The starting design is a nanobody (VHH) modelled against an antibiotic biosynthesis monooxygenase from Bacteroidota, where it lies across a helical surface and the loop and strand that follow it. The structures and outcomes here are computed, so every effect on binding is a plausible prediction rather than a measurement.

Target sequence: MKKLTIVAKLKAQKGKESETRKALEALIPITLKEEGCLEYRLHVNTDNEGEFMFYENWTSHDLWQKHMNNTHLQDFVAKMDQFVDGDIDLSTWFEG

Starting binder sequence: EVQLVESGGGLVQAGGSLRLSCVASGITFSKTRMAWYRQPPGNERDWVATIWNDLAFAADSVKGRFTVSRDNAKNTLYLQMNSLEPEDTATYYCWDSKHKIWGQGTLVTVSS

Predicted starting complex, target first:
């Protein structure tokens, strides 16, 4: 199995920056306890406090997909159109 | 101009199945986040299912019964609805998060 790196970038809707940050932060403690989660860190853009990025590392793609199907992710996905502006730019990477 | 057009709604008996389609024009929506919502009569729009980067998510109320999928070559999003119940009666809408647009809706009526 290859270690998987995830970069997920998103923007909050105007006026929803705090709500978005709270929703993203709530994912952190639960996700860090999941099997295969090596790293799960939220970043804020230095020029735009409403722009966020998750940097994640997982022991495998399969365990990351299991994470994406967990209840806390599904709850986030159910609500994210209410506070996230546009699309989430999600990419997957292997170490070169 | 981006347009989303839903189809496949209709009257169906409880326990039956329907497959909804949402055809996008003016864009290629391959790996974008797309969703189905529904609006029961006299109520607010509720999230039903999302497809995101080939991952599918569904609301608890429809999990196991409804499946979202897409065909990127046809620019078409699908919602397969099985084991329909009267509570599933609603207008179903397609949503494109990238362009922040809704389709016109397609009505599903489930009779007892």
């Amino acid at each position: 199995m290859k270690k998987l790196t995830i970069v997920a970038k998103l923007k909050a809707q105007k006026g929803k920056e705090s709500e978005t940050r709270k929703a993203l932060e709530a994912l952190i403690p639960i996700t860090l306890k999941e099997e295969g989660c090596l790293e799960y860190r939220l970043h804020v853009n230095t020029d735009n406090e409403g722009e966020f990025m998750f940097y994640e590392n997982w022991t495998s793609h399969d365990l990351w997909q299991k994470h994406m199907n967990n209840t806390h992710l599904q709850d986030f996905v159910a609500k994210m159109d209410q506070f996230v502006d546009g699309d989430i730019d999600l990419s997957t990477w292997f170490e070169g | 101009e981006v347009q989303l057009v839903e189809s496949g709604g209709g009257l169906v008996q409880a326990g039956g199945s329907l497959r909804l389609s949402c055809v996008a024009s003016g864009i290629t929506f391959s790996k974008t986040r797309m969703a189905w919502y529904r609006q029961p009569p006299g109520n607010e729009r509720d999230w039903v299912a999302t497809i995101w980067n080939d991952l599918a998510f569904a609301a608890d109320s429809v999990k196991g019964r409804f499946t979202v999928s897409r065909d990127n070559a046809k620019n078409t999003l699908y919602l397969q609805m099985n084991s329909l119940e009267p509570e599933d009666t609603a207008t179903y809408y397609c949503w494109d998060s990238k362009h922040k647009i809704w389709g016109q809706g397609t009505l599903v009526t489930v009779s007892s």

Residues are numbered sequentially along each chain, without an antibody numbering scheme. In the binder's CDR2, T50, W52, L55 and F57 cover a largely hydrophobic patch that includes target W64, M68, V77, I88 and L90. From the framework, W47 rests against target A78 and K63 hydrogen bonds to target Q74.

The neighbouring surface is acidic. Target D81 forms a salt bridge with binder R33 in CDR1 and accepts hydrogen bonds from binder Y37 and W95. In CDR3, K98 lies against target D87 and K100 pairs with target D85. Each design is made from, and compared with, the best one so far, called the template.

## Design 1: K100I

K100I comes out far behind the starting design in the prediction. Isoleucine cannot replace the salt bridge between the CDR3 lysine and target D85, and the binder no longer has a reliable placement. The lost charge pair is the likely cause, and the template stays as it is.

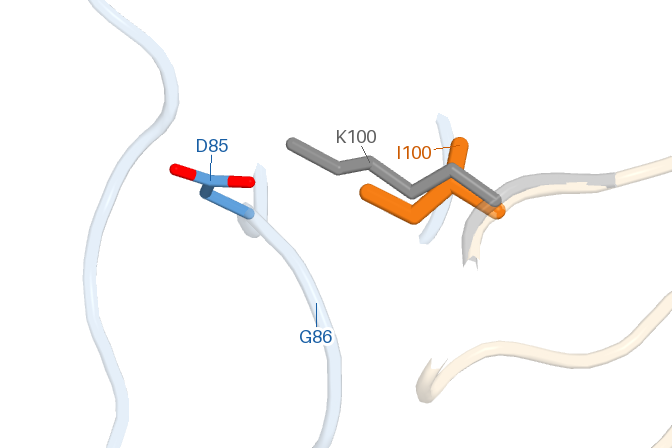
K100I is laid onto the earlier design's pose near target D85 and G86, with the old side chain gray, the new one orange and target residues blue. Each close-up shows one of several predicted models, with close polar atoms joined by dashes; the discussion ignores those that don't recur across predictions.

## Design 2: F57Y/K98R

With F57Y/K98R, the design comes out far ahead in the prediction. Tyrosine keeps the CDR2 ring against target Q74 and V77 and adds a hydrogen bond to the backbone of target M68. In CDR3, R98 only grazes target D87, where the lysine had closer contact. Binder W52 also loses contact with target L90, and binder L55 with target W64.

The new hydrogen bond is a plausible source of the gain, although neither mutation is tested alone. Both carry forward into the new template.

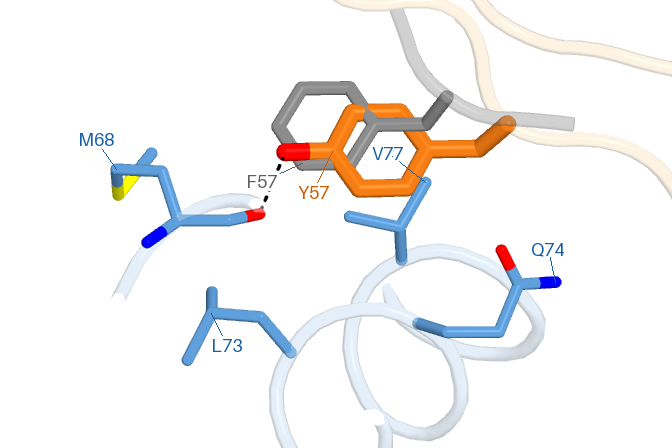
F57Y is shown with target M68, L73, Q74 and V77.

## Design 3: R98Y/K100R

The prediction puts R98Y/K100R far behind the template. Before the change, binder R98 brushes target D87 while K100 pairs with target D85 and touches G86. Afterwards, the pose is too uncertain to read contacts from. Tyrosine removes a positive charge beside an acidic loop, whereas K100R keeps one, but this design cannot separate their effects.

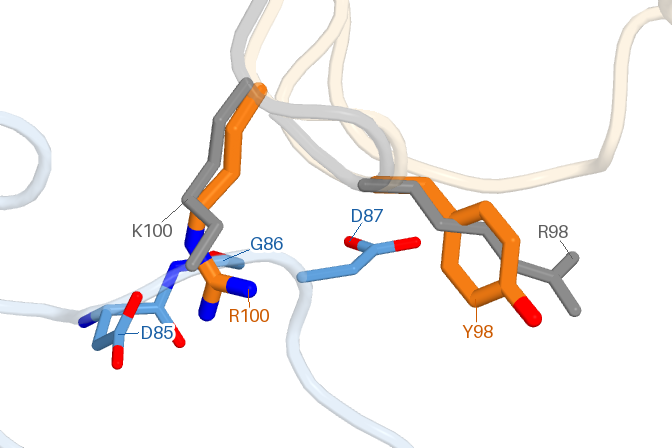
R98Y/K100R is laid onto the earlier design's pose beside target D85, G86 and D87.

## Design 4: L55F

L55F comes out ahead in the prediction. The CDR2 leucine touches target M68 and N69, while phenylalanine lies against W64, Q65 and M68. Binder W52 also regains its contact with target L90. The larger, flat ring probably covers this part of the helix more fully, and F55 joins the template.

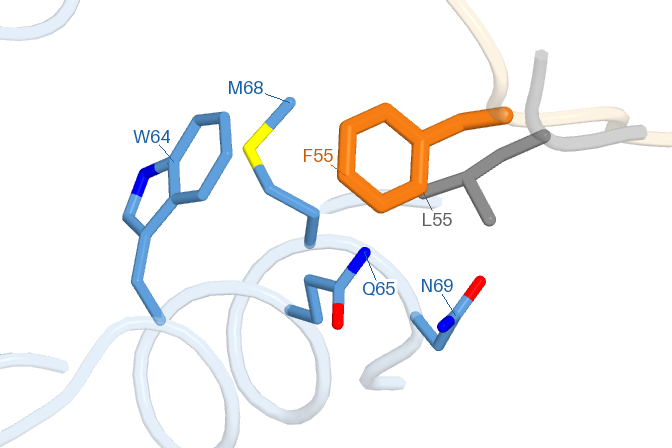
L55F is shown with target W64, Q65, M68 and N69.

## Design 5: W52F/F55I

W52F/F55I falls behind in the prediction. Both CDR2 side chains shrink: F52 keeps target M68 and I88 but loses V77 and L90, and I55 keeps M68 but loses W64 and Q65. The hydrogen bond from binder S97 to target D87 disappears too. Reduced coverage of the hydrophobic patch is a reasonable explanation, though each mutation's share is unknown.

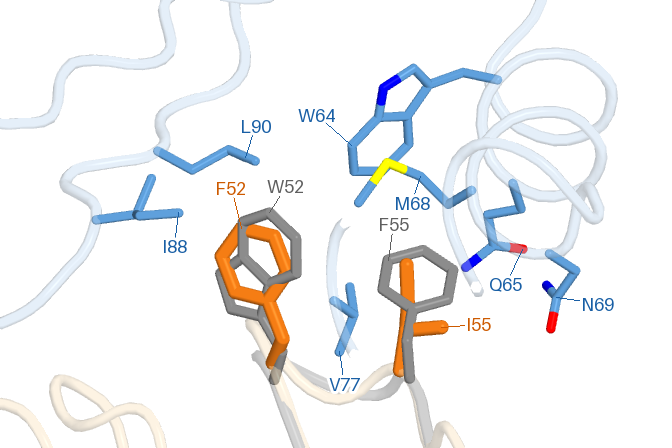
W52F/F55I is shown among target W64, Q65, M68, V77, I88 and L90.

## Design 6: T50I/Y57H

Combining T50I and Y57H leaves the design far behind in the prediction. In the template, both binder residues touch target V77, and Y57 also hydrogen bonds to the backbone of target M68. The variant has no dependable pose. Isoleucine removes a hydroxyl and adds bulk, while histidine shortens the aromatic side chain, and either could disturb the fit.

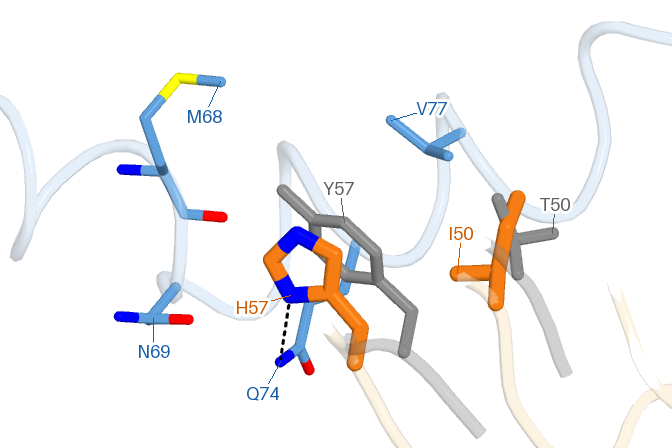
T50I/Y57H is shown with target M68, N69, Q74 and V77.

## Design 7: F55L/K100F

F55L/K100F lands far behind the template in the prediction. It removes both the ring beside target W64 and the charge that pairs with target D85, and the binder cannot be placed with confidence. Because F55L restores the earlier leucine, this sequence differs from design 2 only by K100F. The loss of a defined pose therefore points to position 100, as in design 1.

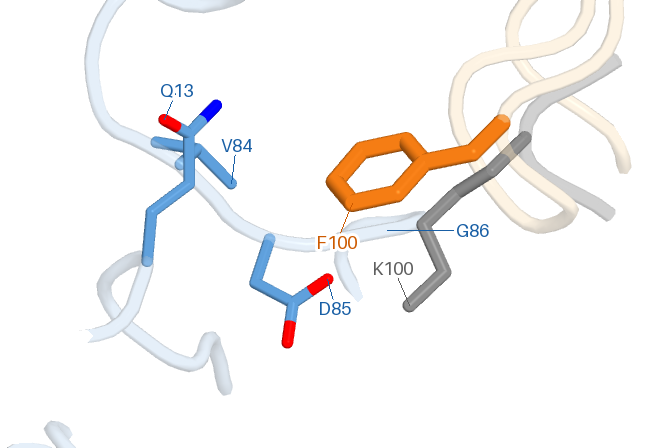
K100F is laid onto the earlier design's pose near target Q13, V84, D85 and G86.

## Design 8: T50I

On its own, T50I comes out far behind in the prediction. Isoleucine touches target V77 just as threonine does. Elsewhere, binder K63 gains a hydrogen bond to target Q74 and binder S97 loses one to target D87. These small shifts do not explain so large a drop, but the result suggests that T50I could account for much of the loss in design 6.

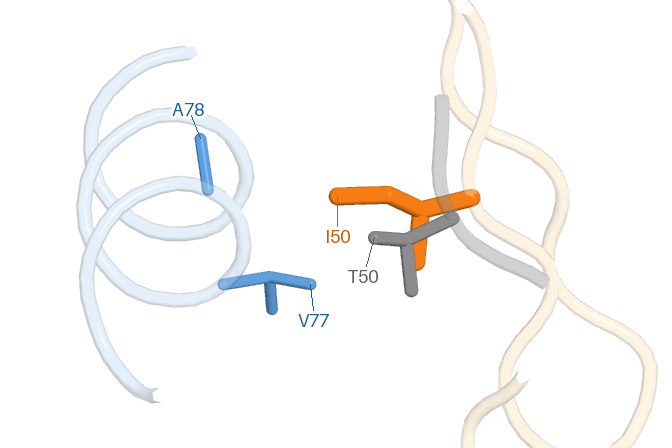
T50I is shown beside target V77 and A78.

## Design 9: R33L/F55I

In the prediction, R33L/F55I ends up far behind. The template's R33 lies against target M80, forms a salt bridge with D81, and hydrogen bonds to G86 and D87 through backbone groups. Leucine has neither its charge nor its reach, and no trustworthy pose emerges. Losing that network probably matters, but F55I also removes the ring against target W64, Q65 and M68, so the cause may be shared.

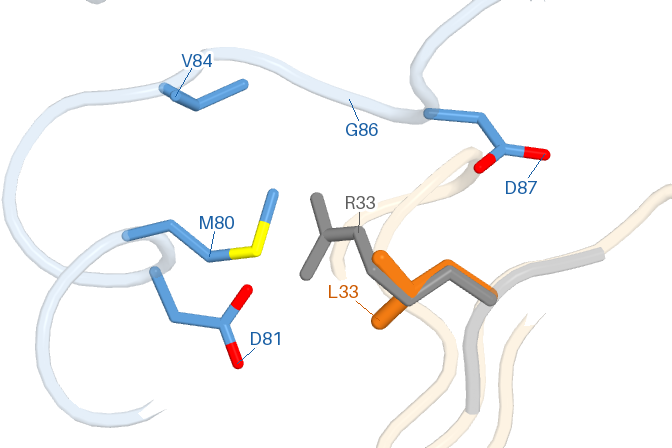
R33L is laid onto the earlier design's pose among target M80, D81, V84, G86 and D87.

## Design 10: N53R/S97A

N53R/S97A moves ahead in the prediction. In CDR2, N53 only skims target L90, whereas the longer arginine lies against it and hydrogen bonds to its backbone. In CDR3, the hydrogen bond from S97 to target D87 gives way to one between the backbones of A97 and D87, so a link survives without the serine hydroxyl.

Either change could help by securing the binder to the target's main chain. The two enter the template together.

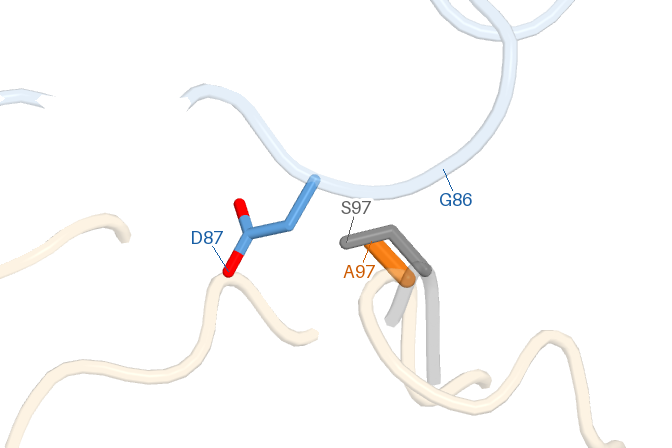
S97A is shown with target G86 and D87.

## Design 11: D54E/K100R

D54E/K100R comes out about level with the template in the prediction. Binder D54 in CDR2 has no lasting target contact, and the longer glutamate reaches target Q65 for a hydrogen bond. R100 preserves the salt bridge to target D85 and the contact with G86. The extra hydrogen bond brings no evident benefit in this pair, and neither mutation is kept.

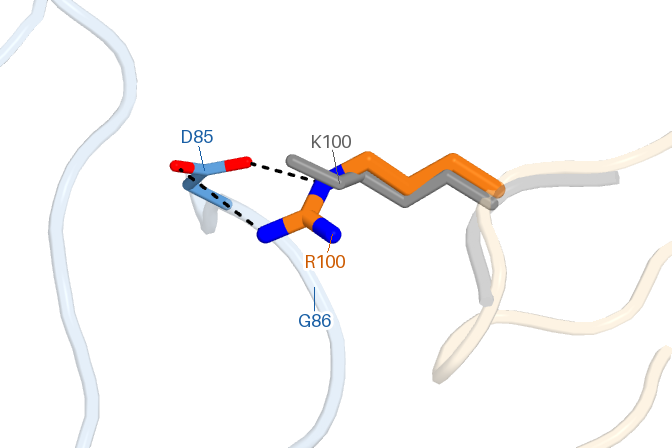
K100R is shown beside target D85 and G86.

## Design 12: A58Y

A58Y leaves the prediction essentially unchanged. This CDR2 position hydrogen bonds to target Q74 through its backbone, with either alanine or tyrosine. The ring adds no target contact, which may explain why such a large change in size matters so little. The template retains A58.

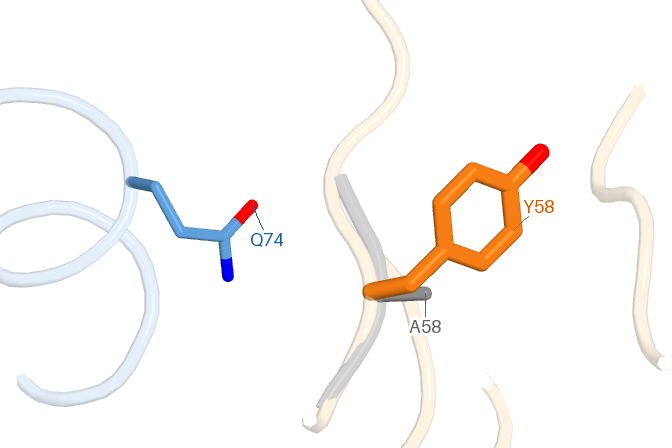
A58Y is shown next to target Q74.

## Design 13: D54E/A58Y

The prediction has D54E/A58Y roughly tied with the template. Binder E54 again gains a hydrogen bond to target Q65, and Y58 keeps the backbone bond to target Q74. The new bond may do little more than replace bonds that both side chains could make with water. Neither mutation carries forward.

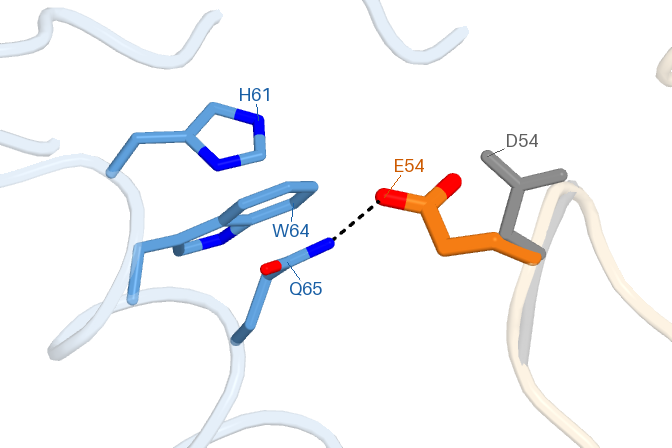
D54E is shown with target H61, W64 and Q65.

## Design 14: T32R/W95R

T32R/W95R comes out behind in the prediction. Binder position 32 in CDR1 makes only glancing contact with target D87, before and after. In CDR3, W95 now only brushes target D81 in the template, and arginine replaces that contact with a salt bridge.

Since binder R33 already pairs with D81, a second positive charge may offer too little to offset losing the tryptophan's bulk. A cost from T32R cannot be excluded.

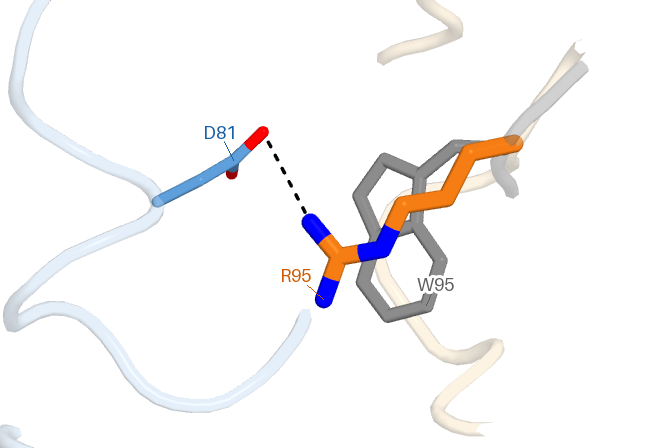
W95R is shown beside target D81.

## Design 15: W95I

With W95I, the design drops behind in the prediction. The tryptophan's light touch on target D81 disappears, isoleucine finds no consistent partner, and binder W52 loses contact with target V77. The large ring may help support the surrounding binder surface, an interpretation that also fits the design containing W95R.

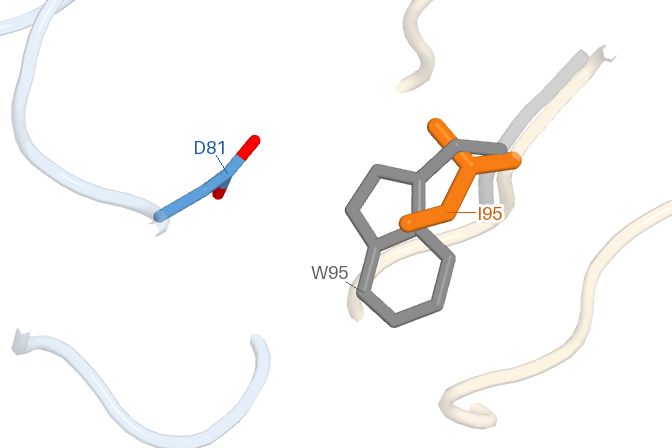
W95I is shown next to target D81.

## Design 16: K100R

K100R alone finishes about even with the template in the prediction. Like lysine, arginine forms a salt bridge with target D85 and touches G86, and its added packing against D85 brings no clear gain. Positive charge appears to be what counts here, and K100 stays. This also makes R98Y the likelier cause of the loss in design 3, although that design used an earlier template.

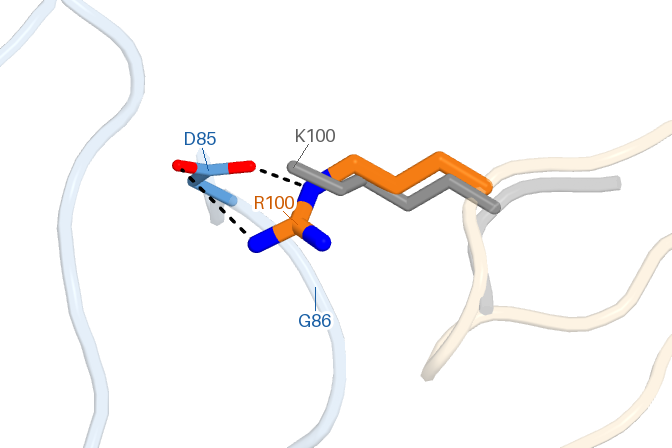
K100R is shown with target D85 and G86.

## Design 17: T50D

The prediction places T50D far behind. Aspartate keeps the threonine's contact with target V77, but binder R33 loses its hydrogen bond to the backbone of target G86 and its salt bridge with target D87. A negative charge may be costly beside valine and may disturb R33. Since the uncharged, bulkier isoleucine also fares poorly, the position seems to need something both small and neutral.

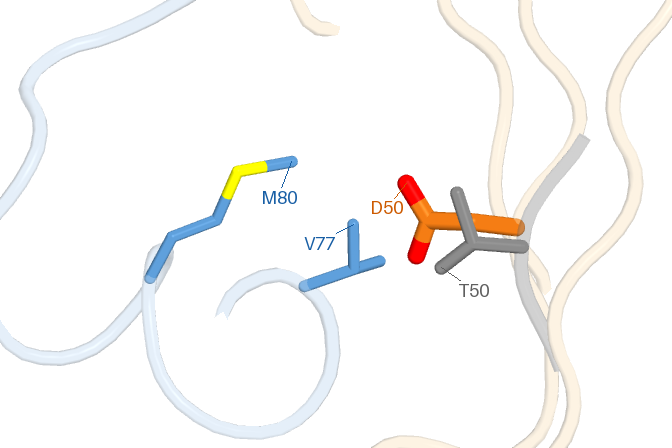
T50D is shown with target V77 and M80.

## The resulting design

The best design overall is design 10, which carries N53R/L55F/F57Y/S97A/K98R relative to the start. It comes out far ahead of the starting design in the prediction, and its interface is modelled with confidence.

Final binder sequence: EVQLVESGGGLVQAGGSLRLSCVASGITFSKTRMAWYRQPPGNERDWVATIWRDFAYAADSVKGRFTVSRDNAKNTLYLQMNSLEPEDTATYYCWDARHKIWGQGTLVTVSS

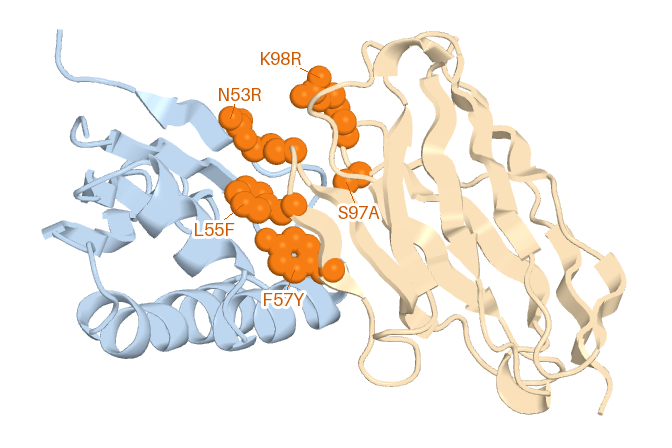
The whole final complex is shown with the target pale blue, the binder pale orange and the side chains that differ from the start as orange spheres.

## What the target wants from a binder

Over the hydrophobic patch, the predictions favor large aromatic side chains in CDR2. Binder W52 spans target M68, V77, I88 and L90, F55 lies against target W64, and Y57 combines packing with a hydrogen bond to the target backbone. Of these gains, only the one from F55 is isolated by a single mutation. Binder R53 and A97, favored as a pair, bond to the backbone of target L90 and D87 respectively.

Along the acidic surface, the predictions favor positive charge at particular places: lysine or arginine at binder position 100 for target D85, and probably R33, alongside Y37, for target D81. They also favor keeping binder T50 and W95, although neither makes much direct contact.

The changes to avoid are hydrophobic residues at binder position 100, isoleucine or aspartate at 50, and smaller replacements for W95. Shrinking the CDR2 aromatics and removing the charge at 33 or 98 are also disfavored, on evidence from paired mutations. D54E and A58Y are tolerated without benefit, and an added hydrogen bond or salt bridge does not by itself mean stronger predicted binding.